Antibody substitutions at the surface of a SCO5918 family protein

Our target is a SCO5918 family protein from Streptomycetaceae: MRCVIAGVAFDLTKDGVVAAMKGVKAEPATGVYVIVGRGHYPVKQVGEVVTGQDRRDFTATEVARAMTRLGFTVRDAAAEAAARELTPLEAASAMLGTPMSA

Our starting binder is an antibody Fv: VH: QVQLVQSGAEVKKPGASVKVSCKASGYTFTGGLMHWVRQAPGQGLEWMGYILLIHGITSYHQNFKDRVTMTRDTSISTAYMELSRLRSDDTAVYYCARTERRRGGGLGLDIWGQGTTVTVSS VL: DIVMSQSPSSLSASVGDRVTITCKSSQSLYYEYRDKNLLAWYQQKPGKSPKLLIYWADSRASGVPDRFSGSGSGTDFTLTISSLQPEDFATYYCQQSSDGPTFGQGTKLEIK

In silico complex, binder last:
């Protein structure tokens, strides 16, 4: 399937993405992420690993669209966290923020 | 000096294969895409495909996808294009070409090889 | 394939003339995520490899004289040479990279 990422048309397949992500350690998924096998990968990490393009040259949206078209599950960790009912302590912890990778 | 140096001219019979090499120097080879473009005598430019040099991922034009293989050897900074089942209308100059930088698509092909003439005749 | 149509197919002009070459695509080349049109222009002299002139429709490549300029958006693009020089005798190609690169048929510029 042809997917435009970073202004480049790539011929991607679901199996090709799975192969490219094999052995890749997931970065913390605090926004939009893709489920690849057992891993939950931020979409920008997937875009960078699969295409070799600098993550500054594409958006999370264009990668999320491409992964959805290939048949991957795409989710939003922030939206999932917001949708859950939280205890006062859990809500206070979320508001203070767990340190994110810089 | 940034340059792409291609292998020499080739004469082939119909049905044979040709493998053209493209050696890069003066820049980081694995940082971008290598495109292959051909030009038949007196004709325009025809894009054949590219290879993403870091991973070896390829994209082929539909006219060539059944007959073309693009590969690379990163240890010697060399890209290859192999075209099989040659016919007389494959007679052309074959170019390798790269994008100036890895940032952002649509930057165009800023460095081209000198071209490799492939003649297919019976 | 996105079809690229150039006009004219050839033209003849004098040194000092202003020359325009047009290129039309069968689909929009606008790439919204970068706000750029994915179109390039090349110059090719007889027996030589093509040379990049313009990328992103309107950006001059390194070392290209400022008499060369590109404009346009969407499906309609123009290459302009503001004051033709003897060394500008060549064939000019447009190229899209929005979907599997394709080239226009070329425009041969002959200098009188």
């Amino acid at each position: 399937m042809r997917c435009v990422i970073a202004g480049v048309a790539f011929d991607l397949t679901k199996d090709g993405v799975v192969a490219a992500m094999k052995g890749v350690k997931a970065e913390p998924a605090t926004g939009v992420y893709v489920i690849v096998g057992r891993g939950h990968y931020p979409v920008k990490q997937v875009g960078e690993v699969v295409t070799g393009q600098d993550r500054r040259d594409f958006t999370a949206t264009e990668v999320a669209r491409a992964m959805t078209r290939l048949g991957f599950t795409v989710r939003d960790a922030a939206a999932e966290a917001a949708a859950r009912e939280l205890t006062p302590l859990e809500a206070a912890s979320a508001m203070l923020g767990t340190p994110m990778s810089a | 000096q940034v340059q792409l140096v291609q292998s020499g001219a080739e004469v082939k019979k119909p049905g044979a294969s040709v493998k053209v090499s493209c050696k890069a120097s003066g820049y980081t080879f694995t940082g971008g895409l290598m495109h292959w473009v051909r030009q038949a005598p007196g004709q325009g430019l025809e894009w054949m495909g590219y290879i993403l040099l870091i991973h070896g991922i390829t994209s082929y034009h539909q006219n060539f996808k059944d007959r073309v293989t693009m590969t690379r050897d990163t240890s010697i900074s060399t890209a290859y294009m192999e075209l099989s089942r040659l016919r007389s209308d494959d007679t052309a100059v074959y170019y390798c070409a790269r994008t100036e930088r890895r940032r952002g698509g649509g930057l165009g092909l800023d460095i081209w090889g000198q071209g490799t003439t492939v003649t297919v005749s019976s | 394939d996105i079809v690229m149509s150039q006009s004219p197919s050839s033209l003849s002009a004098s040194v000092g003339d202003r020359v325009t070459i047009t290129c039309k695509s069968s689909q929009s080349l606008y790439y919204e995520y970068r706000d750029k049109n994915l179109l390039a222009w090349y110059q090719q002299k007889p027996g030589k490899s093509p040379k990049l002139l313009i990328y992103w429709a309107d950006s001059r490549a390194s070392g290209v004289p400022d008499r060369f300029s590109g404009s346009g958006s969407g499906t309609d693009f123009t290459l302009t040479i503001s004051s033709l020089q003897p060394e500008d005798f060549a064939t000019y190609y447009c190229q899209q990279s929005s979907d599997g690169p394709t080239f226009g048929q070329g425009t041969k510029l002959e200098i009188k």

The structures here are computed, and every change in binding is a prediction rather than a measurement. Binder residues carry HC for the heavy chain or LC for the light chain, and target residues carry no prefix. Numbering runs sequentially along each chain and follows no antibody scheme.

The site includes two strands, running from R2 to D11 and turning at A6 and G7, along with nearby helices and loops. It offers hydrophobic side chains, exposed backbone and several charges. We compare each design with the parent, meaning the best design so far.

We begin in CDR-H3, where HC G105R renders the binder less potent at binding the target, by our prediction. The parent's glycine makes a backbone-to-backbone hydrogen bond with A6. Such a close approach probably leaves little room for arginine, although the variant cannot be placed reliably enough to confirm that.

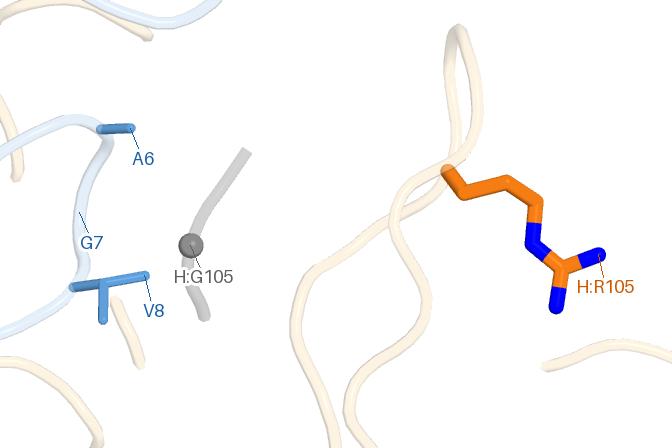
HC G105R is laid onto the parent's pose near A6, G7 and V8, with the old side chain gray, the new one orange and target residues blue. These views use one predicted model apiece and draw its polar contacts as dashes; the discussion ignores those that don't recur across predictions.

As a result of HC L52E, in CDR-H2, predicted affinity decreases. Leucine rests against T51, whereas the position of the glutamate is uncertain. A likely explanation is the cost of taking a charged group out of water without giving it a partner.

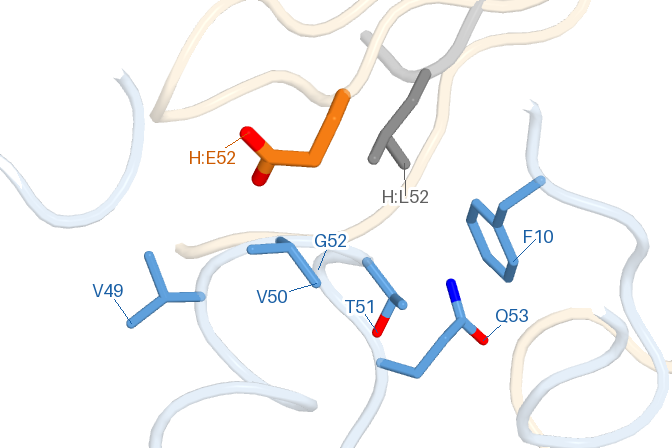
HC L52E is shown with F10 and the target stretch from V49 to Q53.

Scoring LC G100H, in CDR-L3, suggests better binding to the target. Glycine only grazes R2 and A9. Histidine lies against R2 and hydrogen bonds to both R2 and D11, so the gain plausibly comes from a polar ring reaching groups that glycine cannot. This design becomes the parent.

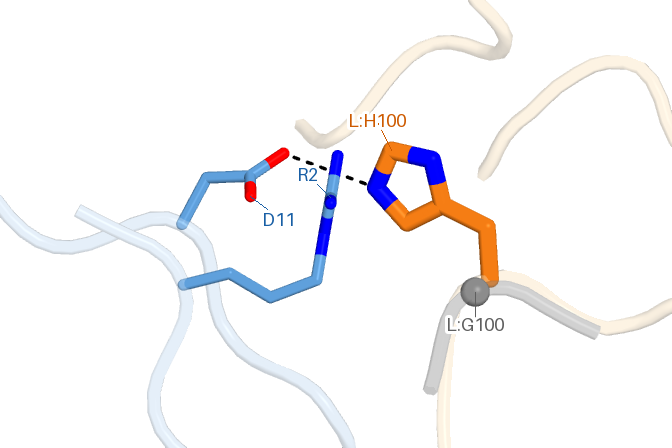
LC G100H is shown with R2 and D11.

Our model estimates that HC L52I boosts binding. Isoleucine keeps the contact with T51 and adds F10. Nearby, HC H55 now meets A20 and HC I57 meets G16 and A20, while HC S59 loses its packing against D11 and LC R34 its packing against D57. Taken with the glutamate result, this suggests a hydrophobic spot where the branching of the side chain matters. We carry HC I52 forward alongside LC H100.

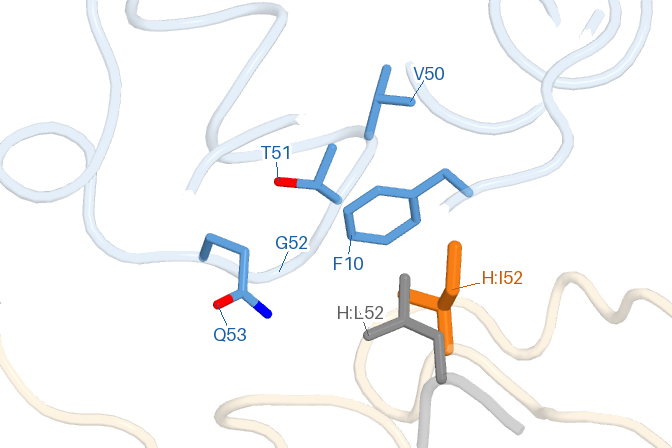
HC L52I is shown with F10, V50, T51, G52 and Q53.

The predicted affinity class for HC Y50I, also in CDR-H2, is severely compromised. In the current parent, tyrosine lies against F10 and hydrogen bonds to the backbone of D11. The variant has no dependable pose, but isoleucine lacks both the ring and the hydroxyl, which may explain the loss.

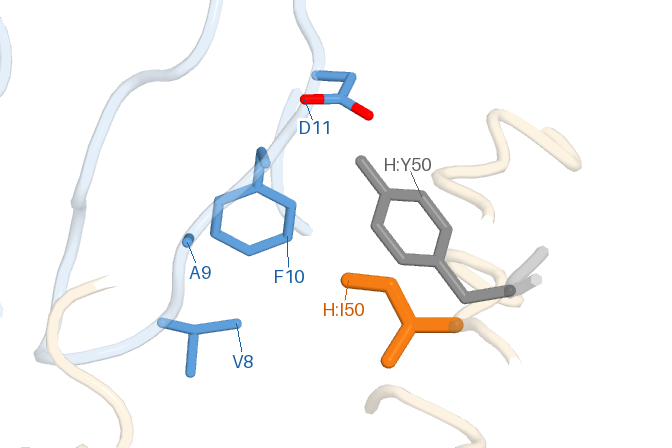
HC Y50I is shown beside the target strand from V8 to D11.

We try LC S98W, in CDR-L3, and binding drops sharply in the model. Serine only brushes V4 and A9, and we cannot say with confidence where tryptophan sits. Light contact need not mean spare room, and the indole may simply be too large here.

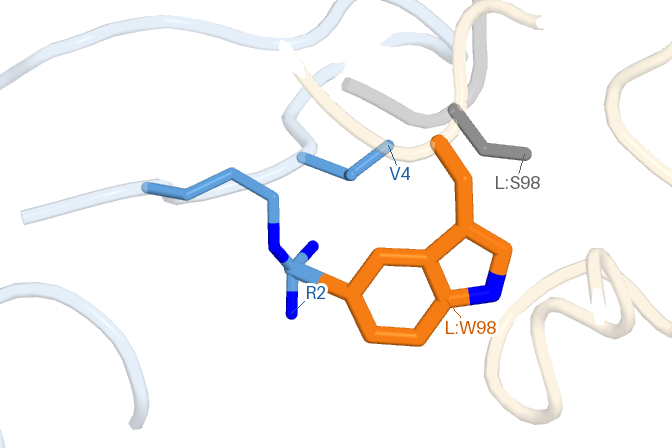
LC S98W is shown with R2 and V4.

In CDR-L1, LC Y31N is predicted to render the binder less potent. Tyrosine covers V4, A6 and G7, and hydrogen bonds to E62 and the backbone of A6 and G7. Asparagine retains only a glancing contact with V4. Other contacts shift both ways: LC Y33 gains T61, for example, while HC I57 leaves G16 and A20. The short amide apparently cannot span the turn as tyrosine does.

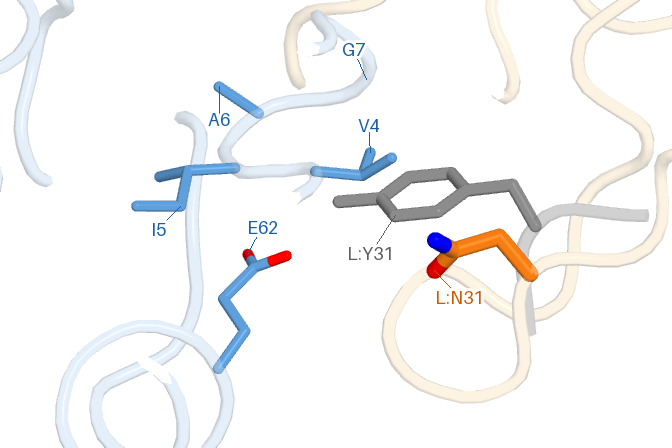
LC Y31N is shown with V4, I5, A6, G7 and E62.

As a result of HC Y50T, computed affinity decreases greatly. No trustworthy pose emerges to compare with tyrosine's hold on F10 and the D11 backbone. Threonine has a hydroxyl too, but on a much shorter side chain, so it probably cannot do the same job.

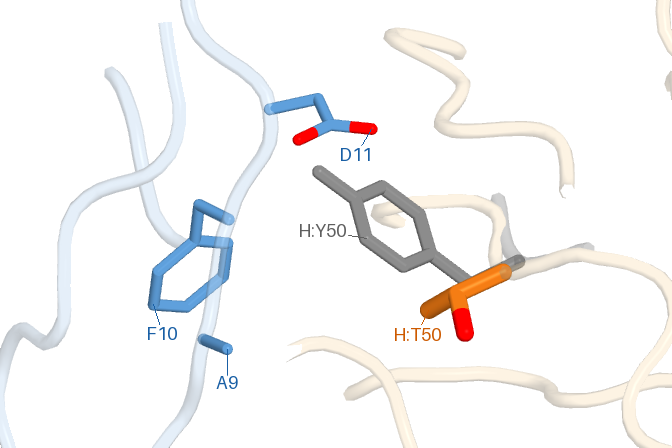
HC Y50T is shown with A9, F10 and D11.

Scoring HC R101K, in CDR-H3, suggests essentially unchanged binding. Arginine lies against D54 and forms a salt bridge with it. Lysine loses the bridge but runs along G52, Q53 and D54. A long, positive side chain may be enough beside this acidic residue. The parent keeps its arginine.

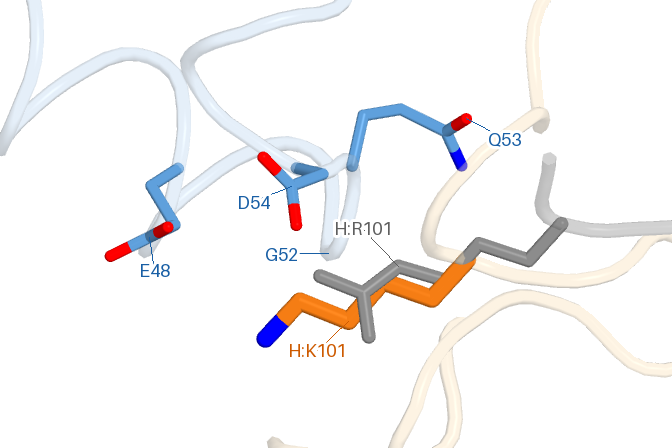
HC R101K is shown with E48, G52, Q53 and D54.

Our model estimates that LC H100P greatly diminishes binding. In this parent, histidine both touches R2 and hydrogen bonds to it, whereas proline only touches it. The missing bond probably contributes, and proline may also constrain CDR-L3 in an unsuitable shape.

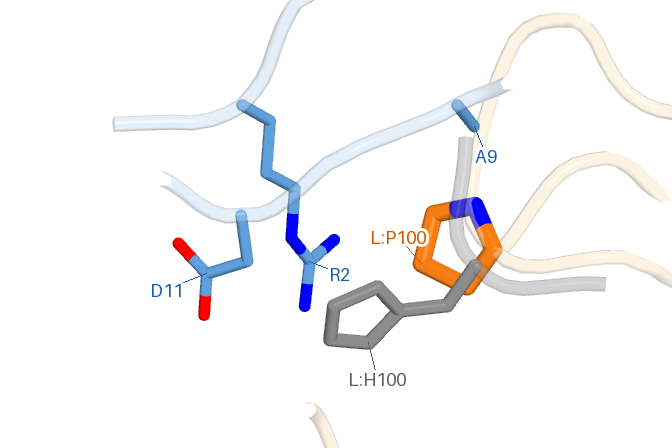
LC H100P is shown with R2, A9 and D11.

For HC R101T, the predicted affinity class is compromised. The salt bridge and packing with D54 give way to faint contacts with V8, Q53, D54 and D57. Since lysine is tolerated, length, positive charge or both seem to matter; threonine removes them together, so we cannot separate them.

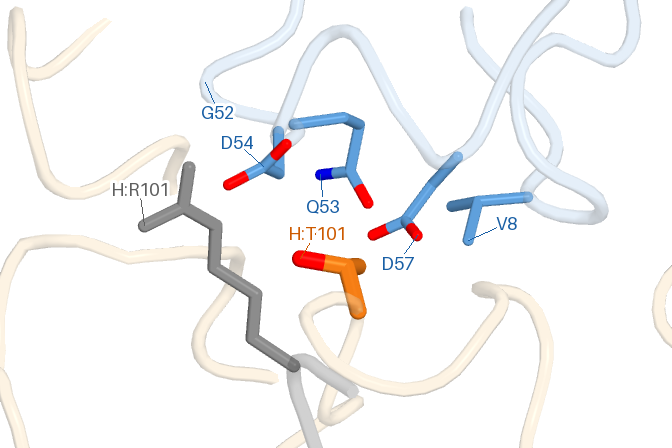
HC R101T is shown with V8, G52, Q53, D54 and D57.

We try HC E100P, in CDR-H3, and modelled binding rises sharply. Glutamate has no persistent contact with the target, while the proline backbone accepts a hydrogen bond from Q53. Its neighbours gain as well: HC T99 settles against V8, and HC R101 adds a salt bridge to E48 and a backbone-to-backbone hydrogen bond with D54. Proline may hold the loop in a shape that fits, and removing a negative charge near an acidic surface may also help. This design becomes the parent.

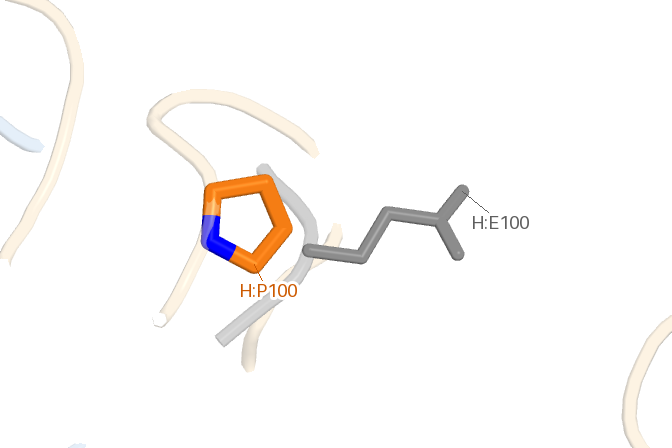
HC E100P is shown alone, with no target residue close enough to be drawn.

HC Y50A renders the binder less potent in the prediction. Alanine gives up F10 and the D11 backbone and finds no lasting contact of its own. Elsewhere, HC L33 gains V8, HC R101 gains Q53, and HC G105 makes a backbone hydrogen bond with A6, but these apparently do not make up for the tyrosine.

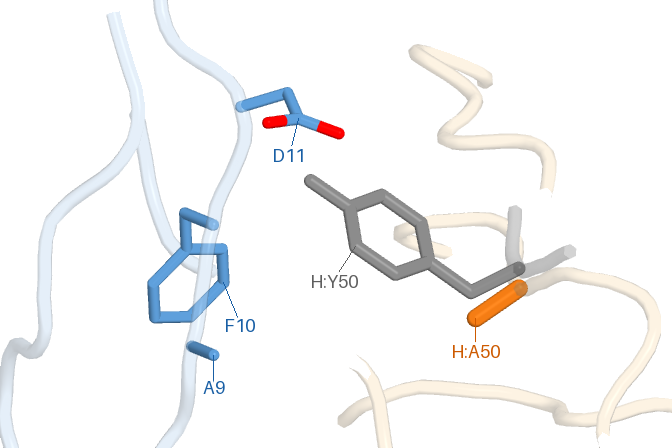
HC Y50A is shown with A9, F10 and D11.

With LC D99N, in CDR-L3, expected affinity holds about level. Aspartate forms a salt bridge with R2, while asparagine hydrogen bonds to R2 and rests against it. HC S59 also gains a hydrogen bond to D11. A neutral polar partner for R2 therefore seems adequate here, and the parent stays as it is.

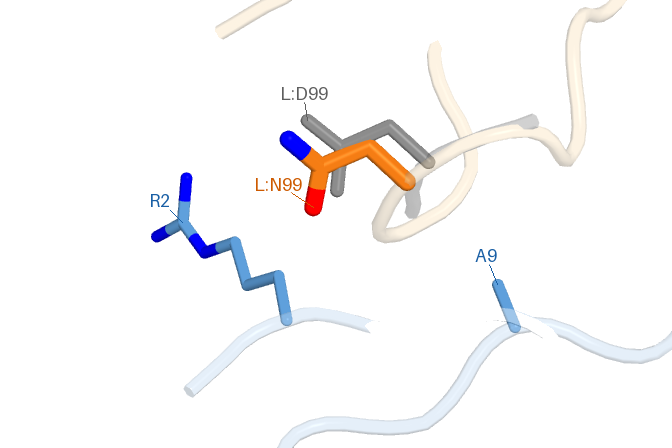
LC D99N is shown with R2 and A9.

Scoring HC Y50K suggests much poorer binding. Lysine still reaches F10, but its hydrogen bond goes to the backbone of A9 instead of D11. HC T99 loses V8, HC G106 loses its backbone bond with G7, and LC L38 loses V4, despite gains that include a salt bridge from LC R34 to D57. Across all the replacements here, the likeliest reading is that the position needs tyrosine's rigid ring and distant hydroxyl, though their separate contributions are untested.

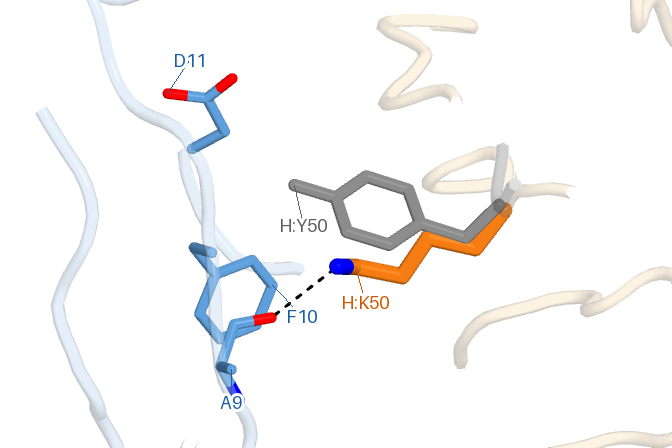
HC Y50K is shown with A9, F10 and D11.

The best design overall combines HC L52I/E100P with LC G100H. Its interface is modelled with confidence, and it is predicted to bind far better than the start.

Its sequence is: VH: QVQLVQSGAEVKKPGASVKVSCKASGYTFTGGLMHWVRQAPGQGLEWMGYIILIHGITSYHQNFKDRVTMTRDTSISTAYMELSRLRSDDTAVYYCARTPRRRGGGLGLDIWGQGTTVTVSS VL: DIVMSQSPSSLSASVGDRVTITCKSSQSLYYEYRDKNLLAWYQQKPGKSPKLLIYWADSRASGVPDRFSGSGSGTDFTLTISSLQPEDFATYYCQQSSDHPTFGQGTKLEIK

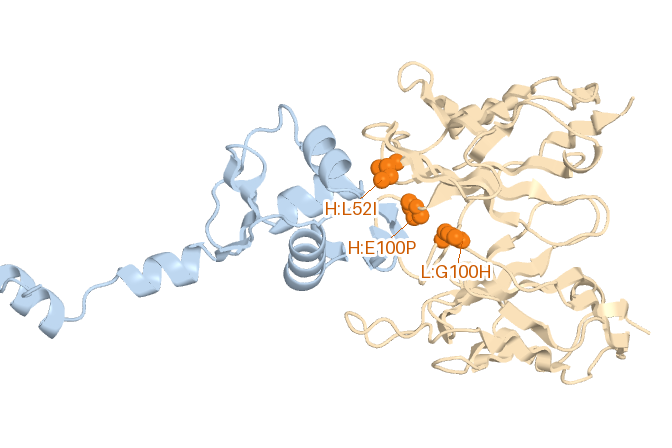
The whole final complex is shown with the target pale blue, the binder pale orange and the side chains of HC L52I/E100P and LC G100H as orange spheres.

So what does this target want from a binder? Around F10, the predictions favor tyrosine at HC 50, which also bonds to the strand backbone, and isoleucine at HC 52. They favor tyrosine at LC 31, bridging the A6 and G7 turn to E62. Beside R2 they favor polar partners: histidine at LC 100, and either aspartate or asparagine at LC 99. Toward E48, Q53 and D54, they favor proline at HC 100 followed by a long, positive side chain at HC 101.

The predictions argue against replacing either tyrosine, putting bulky side chains at HC 105 or LC 98, placing an acid at HC 52, or making HC 101 short and neutral. Proline has to be judged by its position, since it is favored at HC 100 and strongly disfavored at LC 100.